The target is the CsbD-like domain-containing protein from Sandaracinus amylolyticus.

Target sequence: MTWDDIAARWRQLKGQVKTEFGKLDDDTFDAIGGDRERLVAALEEKYGYPKEHAVQRVDSWVSRLDLRSRPASATATT

Starting nanobody (VHH) binder, numbered sequentially along its chain: QVQLQESGGGLVQTGGSLRLSCKASGRAFEDFAMAWSRQAPGKQREFVASIILFDDRTYYSGSVKGRFTVSRDNAKETVYLQMNDLKPEDSAVYYCAADESYIDPENIDAYEYWGRGTQVTVSS

Folding the sequences together gives this model.
């Protein structure tokens, strides 16, 4: 998924975001609005991560979103 | 979600050594702060040691500093507690804990995931 895709689907992704980043409250979720840099900043604040680690954690999550949005039957057929 | 399994407990003589292991499974290992705590009968759980897996920052309680060392093996997704110069007052159930936040690494109450514990008994 691109970050444009994530931003467009942000409210639909709330369950997955809260599962992945359980320390984010609803106000923080709303303020992020699907913006990558705001999610990175939220991890720095709520998790105490150095920026490098926050970036790695966000990028890892986006990579796993591609795997989750592709059930065993694959999204390549779209 | 994370599951934690401690091992390596047992009976050891005063002055002896023991190494505890905590295997983590479920999520990316290096995201965690991991801690050891202990609880003796009739006492509250107390912080023993912790490590931030991203950058290896370590923290120790005053009662174990200089005798215990926390370390890790990323390939095995395992944290260790090397316990040297053991004393009868070190006898307790030792618990492994993990949390995704680095904010309060010495506060046992901040840790979300807990193992079942392993008994350490130090004889006279």

Every structure and outcome here reflects a computer prediction of the interface, and none is a laboratory measurement.

Trial 1. What does D99Y, in the binder's CDR3 loop, do?

Result: Predicted affinity falls sharply. Binder Asp99 forms a salt bridge with target Lys23, whereas the tyrosine variant cannot be placed reliably on the target. Losing the negative charge beside that lysine is a likely cause. The starting design remains the baseline, the best design so far.

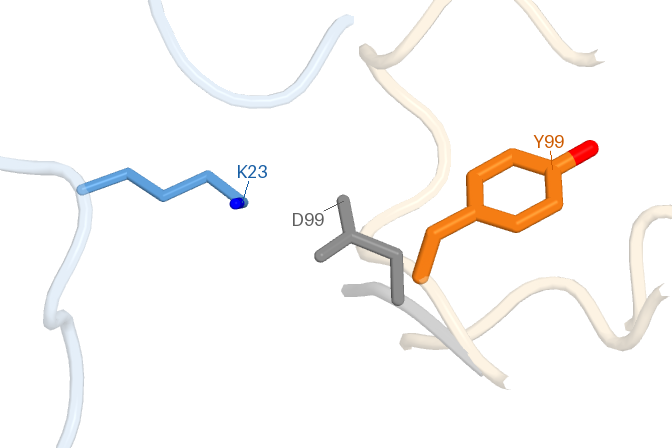
D99Y is laid onto the earlier pose near target Lys23, with the old side chain gray, the new one orange and the target blue. These views use one predicted model apiece and draw its polar contacts as dashes; only those that persist from model to model count as bonds in the text.

Trial 2. What happens with D31Y in CDR1 and Y102S in CDR3 together?

Result: The pair underperforms in silico and is dropped. In the baseline, binder Asp31 hydrogen-bonds to target His53 and forms a salt bridge with target Arg57, while binder Tyr102 lies against target Gly48, Tyr49, Pro50 and His53. The variant's position is uncertain, and neither mutation can be blamed alone.

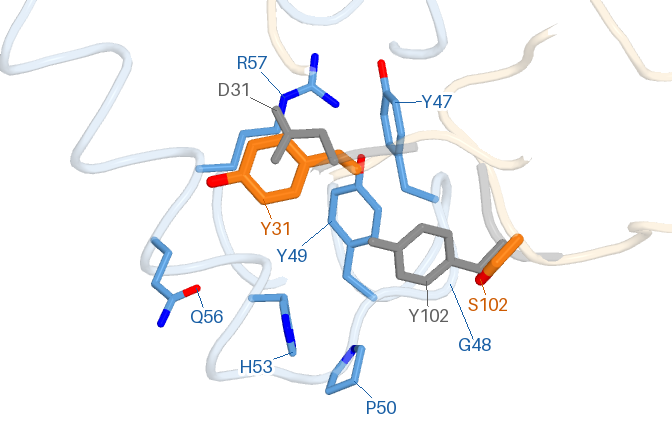
D31Y and Y102S are shown with target Tyr47 through Pro50, His53 and Arg57.

Trial 3. How does Y102I fare?

Result: It outperforms the baseline in silico and is kept. Binder Ile102 retains the backbone-to-backbone hydrogen bond with target Tyr47 and the packing against Gly48 and Tyr49, but gives up tyrosine's contacts with target Pro50 and His53. Binder Asp31 gains a backbone hydrogen bond to target Tyr49, and binder Phe54 trades target Glu52 for Tyr49. The smaller hydrophobic side chain may let neighboring loops settle around that tyrosine.

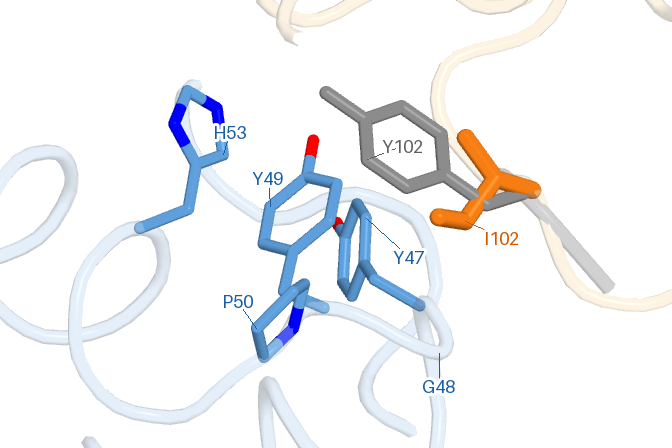
Y102I is shown with target Tyr47 through Pro50 and His53.

Trial 4. What is the effect of E100S in CDR3?

Result: The calculation disfavors it, so Glu100 stays. Binder Ser100 still rests against target Tyr47 and keeps the backbone hydrogen bond to target Tyr49. Being short and neutral, however, it loses glutamate's salt bridge with target Arg57, which probably explains the decline.

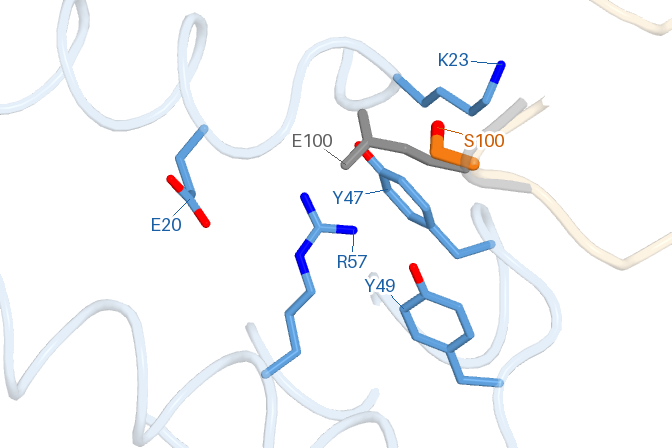
E100S is shown with target Tyr47, Tyr49 and Arg57.

Trial 5. What does D31N do in CDR1?

Result: Predicted affinity rises, and D31N joins the baseline. Binder Asn31 keeps the hydrogen bonds to target Tyr49 and His53 while losing the salt bridge with target Arg57. A charge therefore seems unnecessary here, although the contacts do not explain why the neutral amide does better.

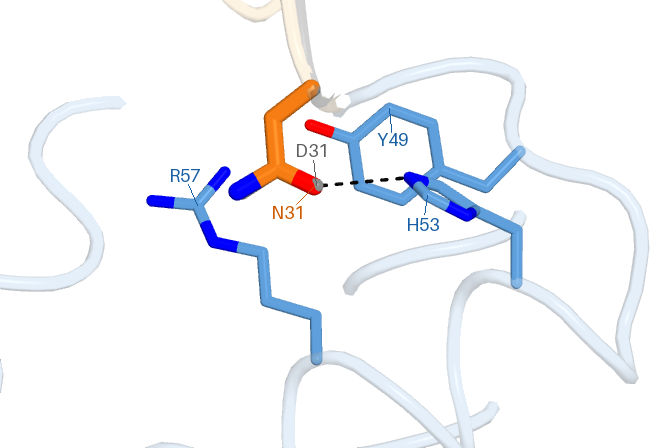
D31N is shown with target Tyr49, His53 and Arg57.

Trial 6. How does N31V fare alongside F54Y in CDR2?

Result: The pair is strongly disfavored by the calculation and is set aside. Binder Val31 touches target Arg57 but lacks asparagine's hydrogen bonds to target Tyr49 and His53. Binder Phe54 covers target Tyr49, Pro50 and His53, whereas Tyr54, with its added hydroxyl, keeps only His53. Either loss could matter.

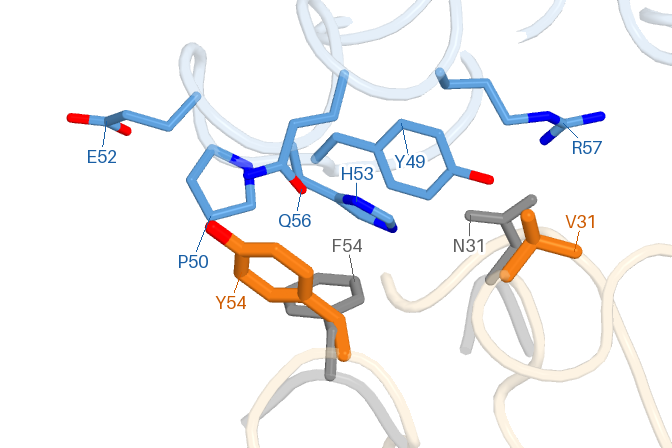
N31V and F54Y are shown with target Tyr49, Pro50, His53 and Arg57.

Trial 7. What follows from N31L with S101E in CDR3?

Result: Predicted affinity drops steeply, and the baseline stands. No dependable pose emerges. Leucine's side chain cannot reproduce the hydrogen bond from binder Asn31 to target His53, and glutamate adds bulk and charge where binder Ser101 meets target Tyr47. Both are plausible causes.

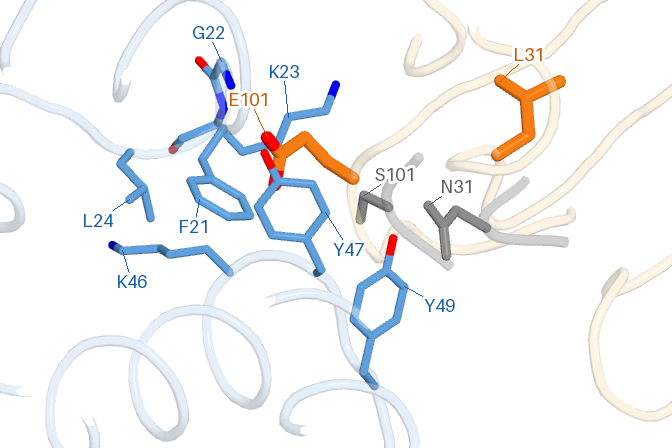
N31L and S101E are laid onto the earlier pose near target Lys23, Lys46, Tyr47 and Tyr49.

Trial 8. What do the neighboring mutations S101T and I102V do?

Result: They underperform in silico and are not kept. Binder Thr101 maintains serine's contact with target Tyr47 and also reaches target Lys23. Binder Val102 has the same partners as isoleucine, target Tyr47, Gly48 and Tyr49. The contacts offer no clear reason for the decline.

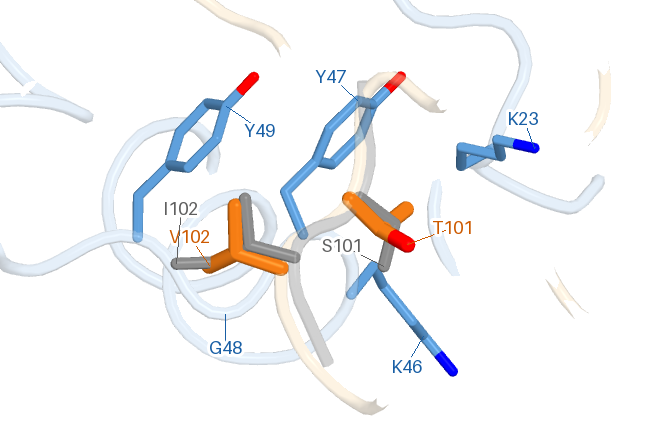
S101T and I102V are shown with target Lys23 and Lys46 through Tyr49.

Trial 9. What happens when D99A accompanies I103T in CDR3?

Result: The variant underperforms by a wide margin in silico and is discarded. Its placement on the target is unreliable. Alanine cannot make the salt bridge from binder Asp99 to target Lys23, and threonine offers less hydrophobic surface where binder Ile103 meets target Tyr47 and Gly48. Their effects cannot be separated.

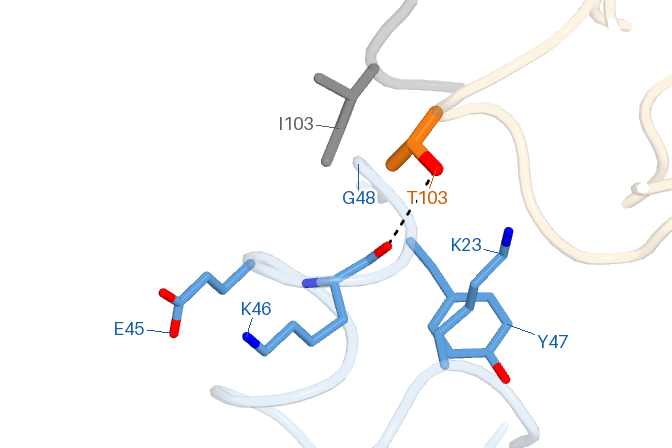
I103T is shown with target Lys23 and Glu45 through Gly48.

Trial 10. How does D99T fare alone?

Result: Predicted affinity falls, so Asp99 stays. Binder Thr99 only grazes target Lys23, where aspartate makes a salt bridge. Tyrosine, alanine and threonine all remove the charge at this position, and all appear in poorer designs, suggesting that the charge pair matters.

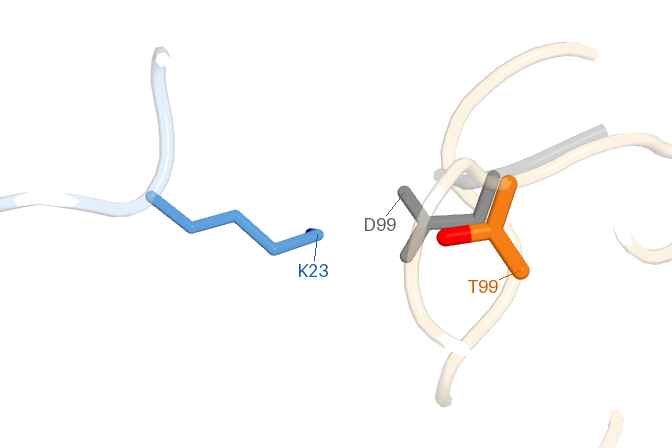
D99T is shown with target Lys23.

Trial 11. What does E100S do now that the baseline carries Asn31?

Result: The calculation strongly disfavors it, and it is again dropped. Binder Ser100 still touches target Tyr47 but loses both the salt bridge with target Arg57 and the backbone hydrogen bond to target Tyr49. The binder shifts, and its Ile103 leaves target Gly48. The penalty may exceed that of trial 4 because binder Asp31 is no longer there to pair with the arginine.

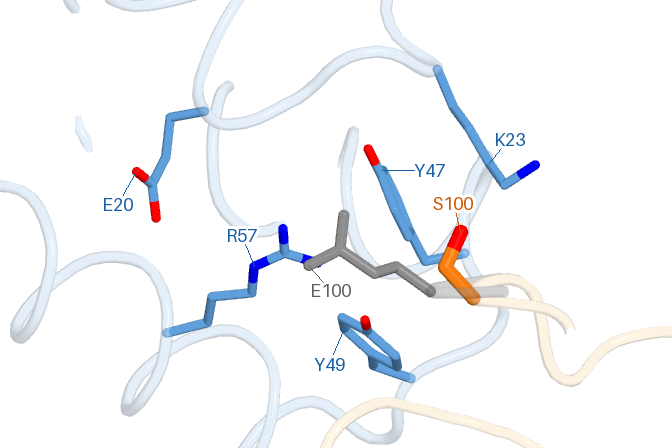
E100S is shown with target Glu20, Lys23, Tyr47, Tyr49 and Arg57.

Trial 12. What is the effect of A28P in CDR1 with E106R in CDR3?

Result: The pair is favored by the calculation, and both mutations enter the baseline. Neither position touches the target consistently, before or after, so contacts do not explain the gain. Proline might stiffen CDR1, or the charge reversal might act at a distance, but both ideas are conjecture.

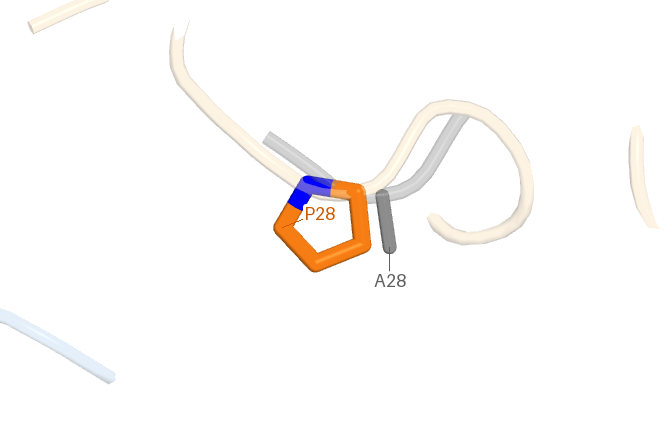
A28P is shown with no target residue close enough to draw.

Trial 13. What does E112D do in CDR3?

Result: Predicted affinity is essentially unchanged, and the baseline keeps Glu112. That glutamate only brushes target Lys23, while the shorter Asp112 forms a salt bridge with it. An extra salt bridge in a model need not improve a design.

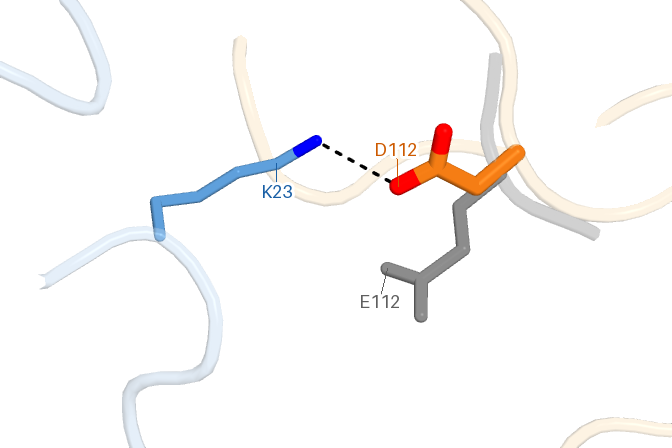
E112D is shown with target Lys23.

Trial 14. How do N31S and E100W fare together?

Result: Predicted affinity falls a long way, and neither is kept. The variant has no trustworthy pose. Tryptophan puts a large neutral ring where binder Glu100 pairs with target Arg57, and serine may be too short to reach target His53 as binder Asn31 does. Either could contribute.

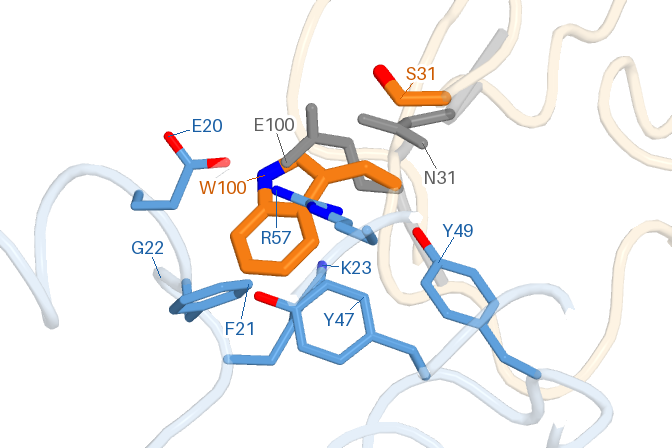
N31S and E100W are laid onto the earlier pose near target Glu20 through Lys23, Tyr47, Tyr49 and Arg57.

Trial 15. What happens with R27Y in CDR1 plus E100M?

Result: The design is heavily disfavored by the calculation, leaving the baseline intact. Binder Arg27 hydrogen-bonds to the backbone of target Thr19 and Glu20 but sits near the like charge of target Arg57; Tyr27 instead hydrogen-bonds to Glu20 and Arg57. Binder Met100 keeps the contacts with target Tyr47 and Tyr49 but replaces the Arg57 salt bridge with packing. Binder Asn31 also loses its contacts with target Tyr49 and Arg57. The missing acid fits earlier trials, though R27Y may share responsibility.

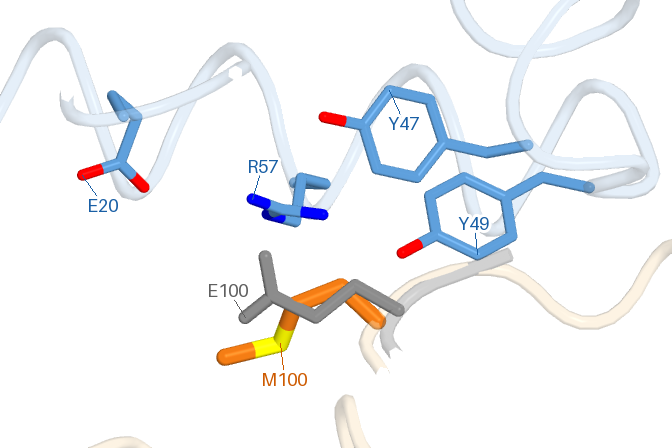
E100M is shown with target Glu20, Tyr47, Tyr49 and Arg57.

Trial 16. What follows from L53T in CDR2 with I103K in CDR3?

Result: This variant outperforms the baseline in silico and replaces it. Binder Lys103 lies along target Lys46, Tyr47 and Gly48 as isoleucine does, and adds a hydrogen bond to the backbone of target Glu45. Binder Glu30 gains a backbone hydrogen bond to target His53. Binder position 53 makes no lasting contact in either form. Lysine's greasy stem and polar tip may suit this spot, but the trial does not isolate it.

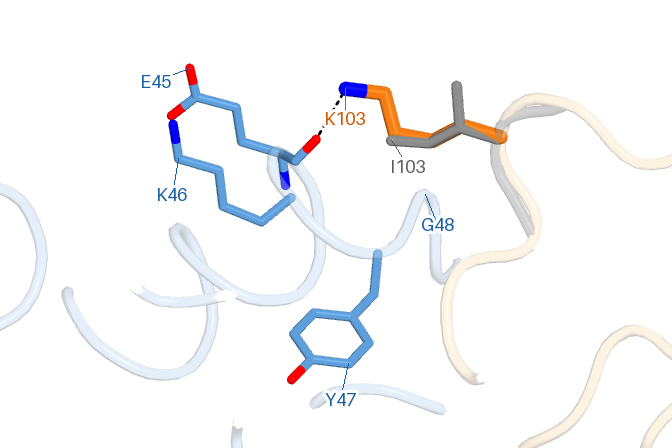
I103K is shown with target Glu45 through Gly48.

Trial 17. What do E100T and E112D do together?

Result: Predicted affinity falls sharply, and both are dropped. Binder Glu112 forms a salt bridge with target Lys23 in this baseline, as does Asp112 in the variant. Binder Thr100 keeps the contacts with target Tyr47 and Tyr49 but loses the salt bridge with target Arg57. Since E112D alone makes little difference on an earlier baseline, E100T is the likelier cause.

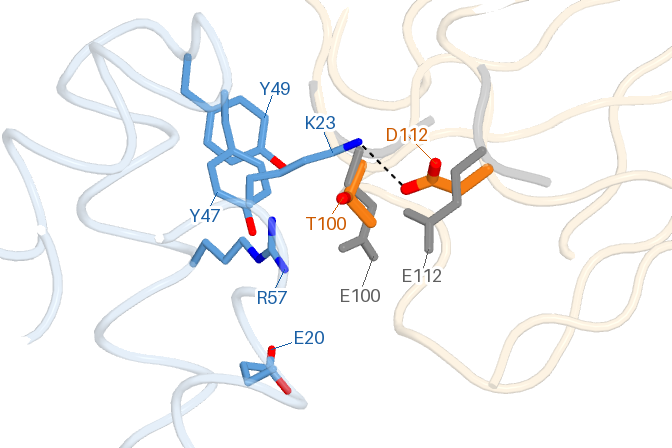
E100T and E112D are shown with target Lys23, Tyr47, Tyr49 and Arg57.

The best design overall comes from trial 16. It carries A28P, D31N, L53T, Y102I, I103K and E106R, far outperforms the start in silico, and has a confidently predicted interface.

Final sequence: QVQLQESGGGLVQTGGSLRLSCKASGRPFENFAMAWSRQAPGKQREFVASIITFDDRTYYSGSVKGRFTVSRDNAKETVYLQMNDLKPEDSAVYYCAADESIKDPRNIDAYEYWGRGTQVTVSS

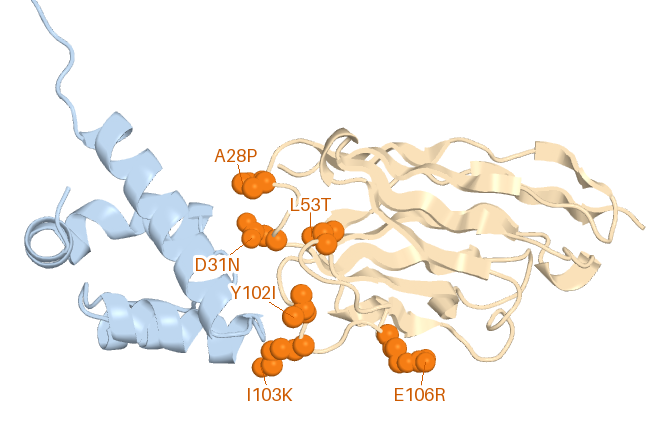
The whole final complex is shown with the target pale blue, the binder pale orange and the side chains that differ from the start as orange spheres.

Against this target, the predictions favor a binder whose CDR3 lies along target Tyr47, Gly48 and Tyr49 and supplies acids to the basic residues nearby. Binder Asp99 pairs with target Lys23, and binder Glu100 with target Arg57. Every design that neutralizes either acid fares worse, so such changes are best avoided. Binder position 112, also facing target Lys23, appears to accept either acid.

Further along CDR3, the calculations favor isoleucine over tyrosine at binder position 102, with its backbone bonded to target Tyr47. A small serine at 101 and a long, polar-tipped lysine at 103 are supported too, though only by paired mutations.

Around target Tyr49 and His53, the predictions favor a neutral, hydrogen-bonding asparagine at binder position 31, accompanied by the nonpolar ring of binder Phe54. Hydrophobic residues or serine at 31, and tyrosine at 54, appear only in poorer double mutants, so they call for caution even though their individual costs are unknown.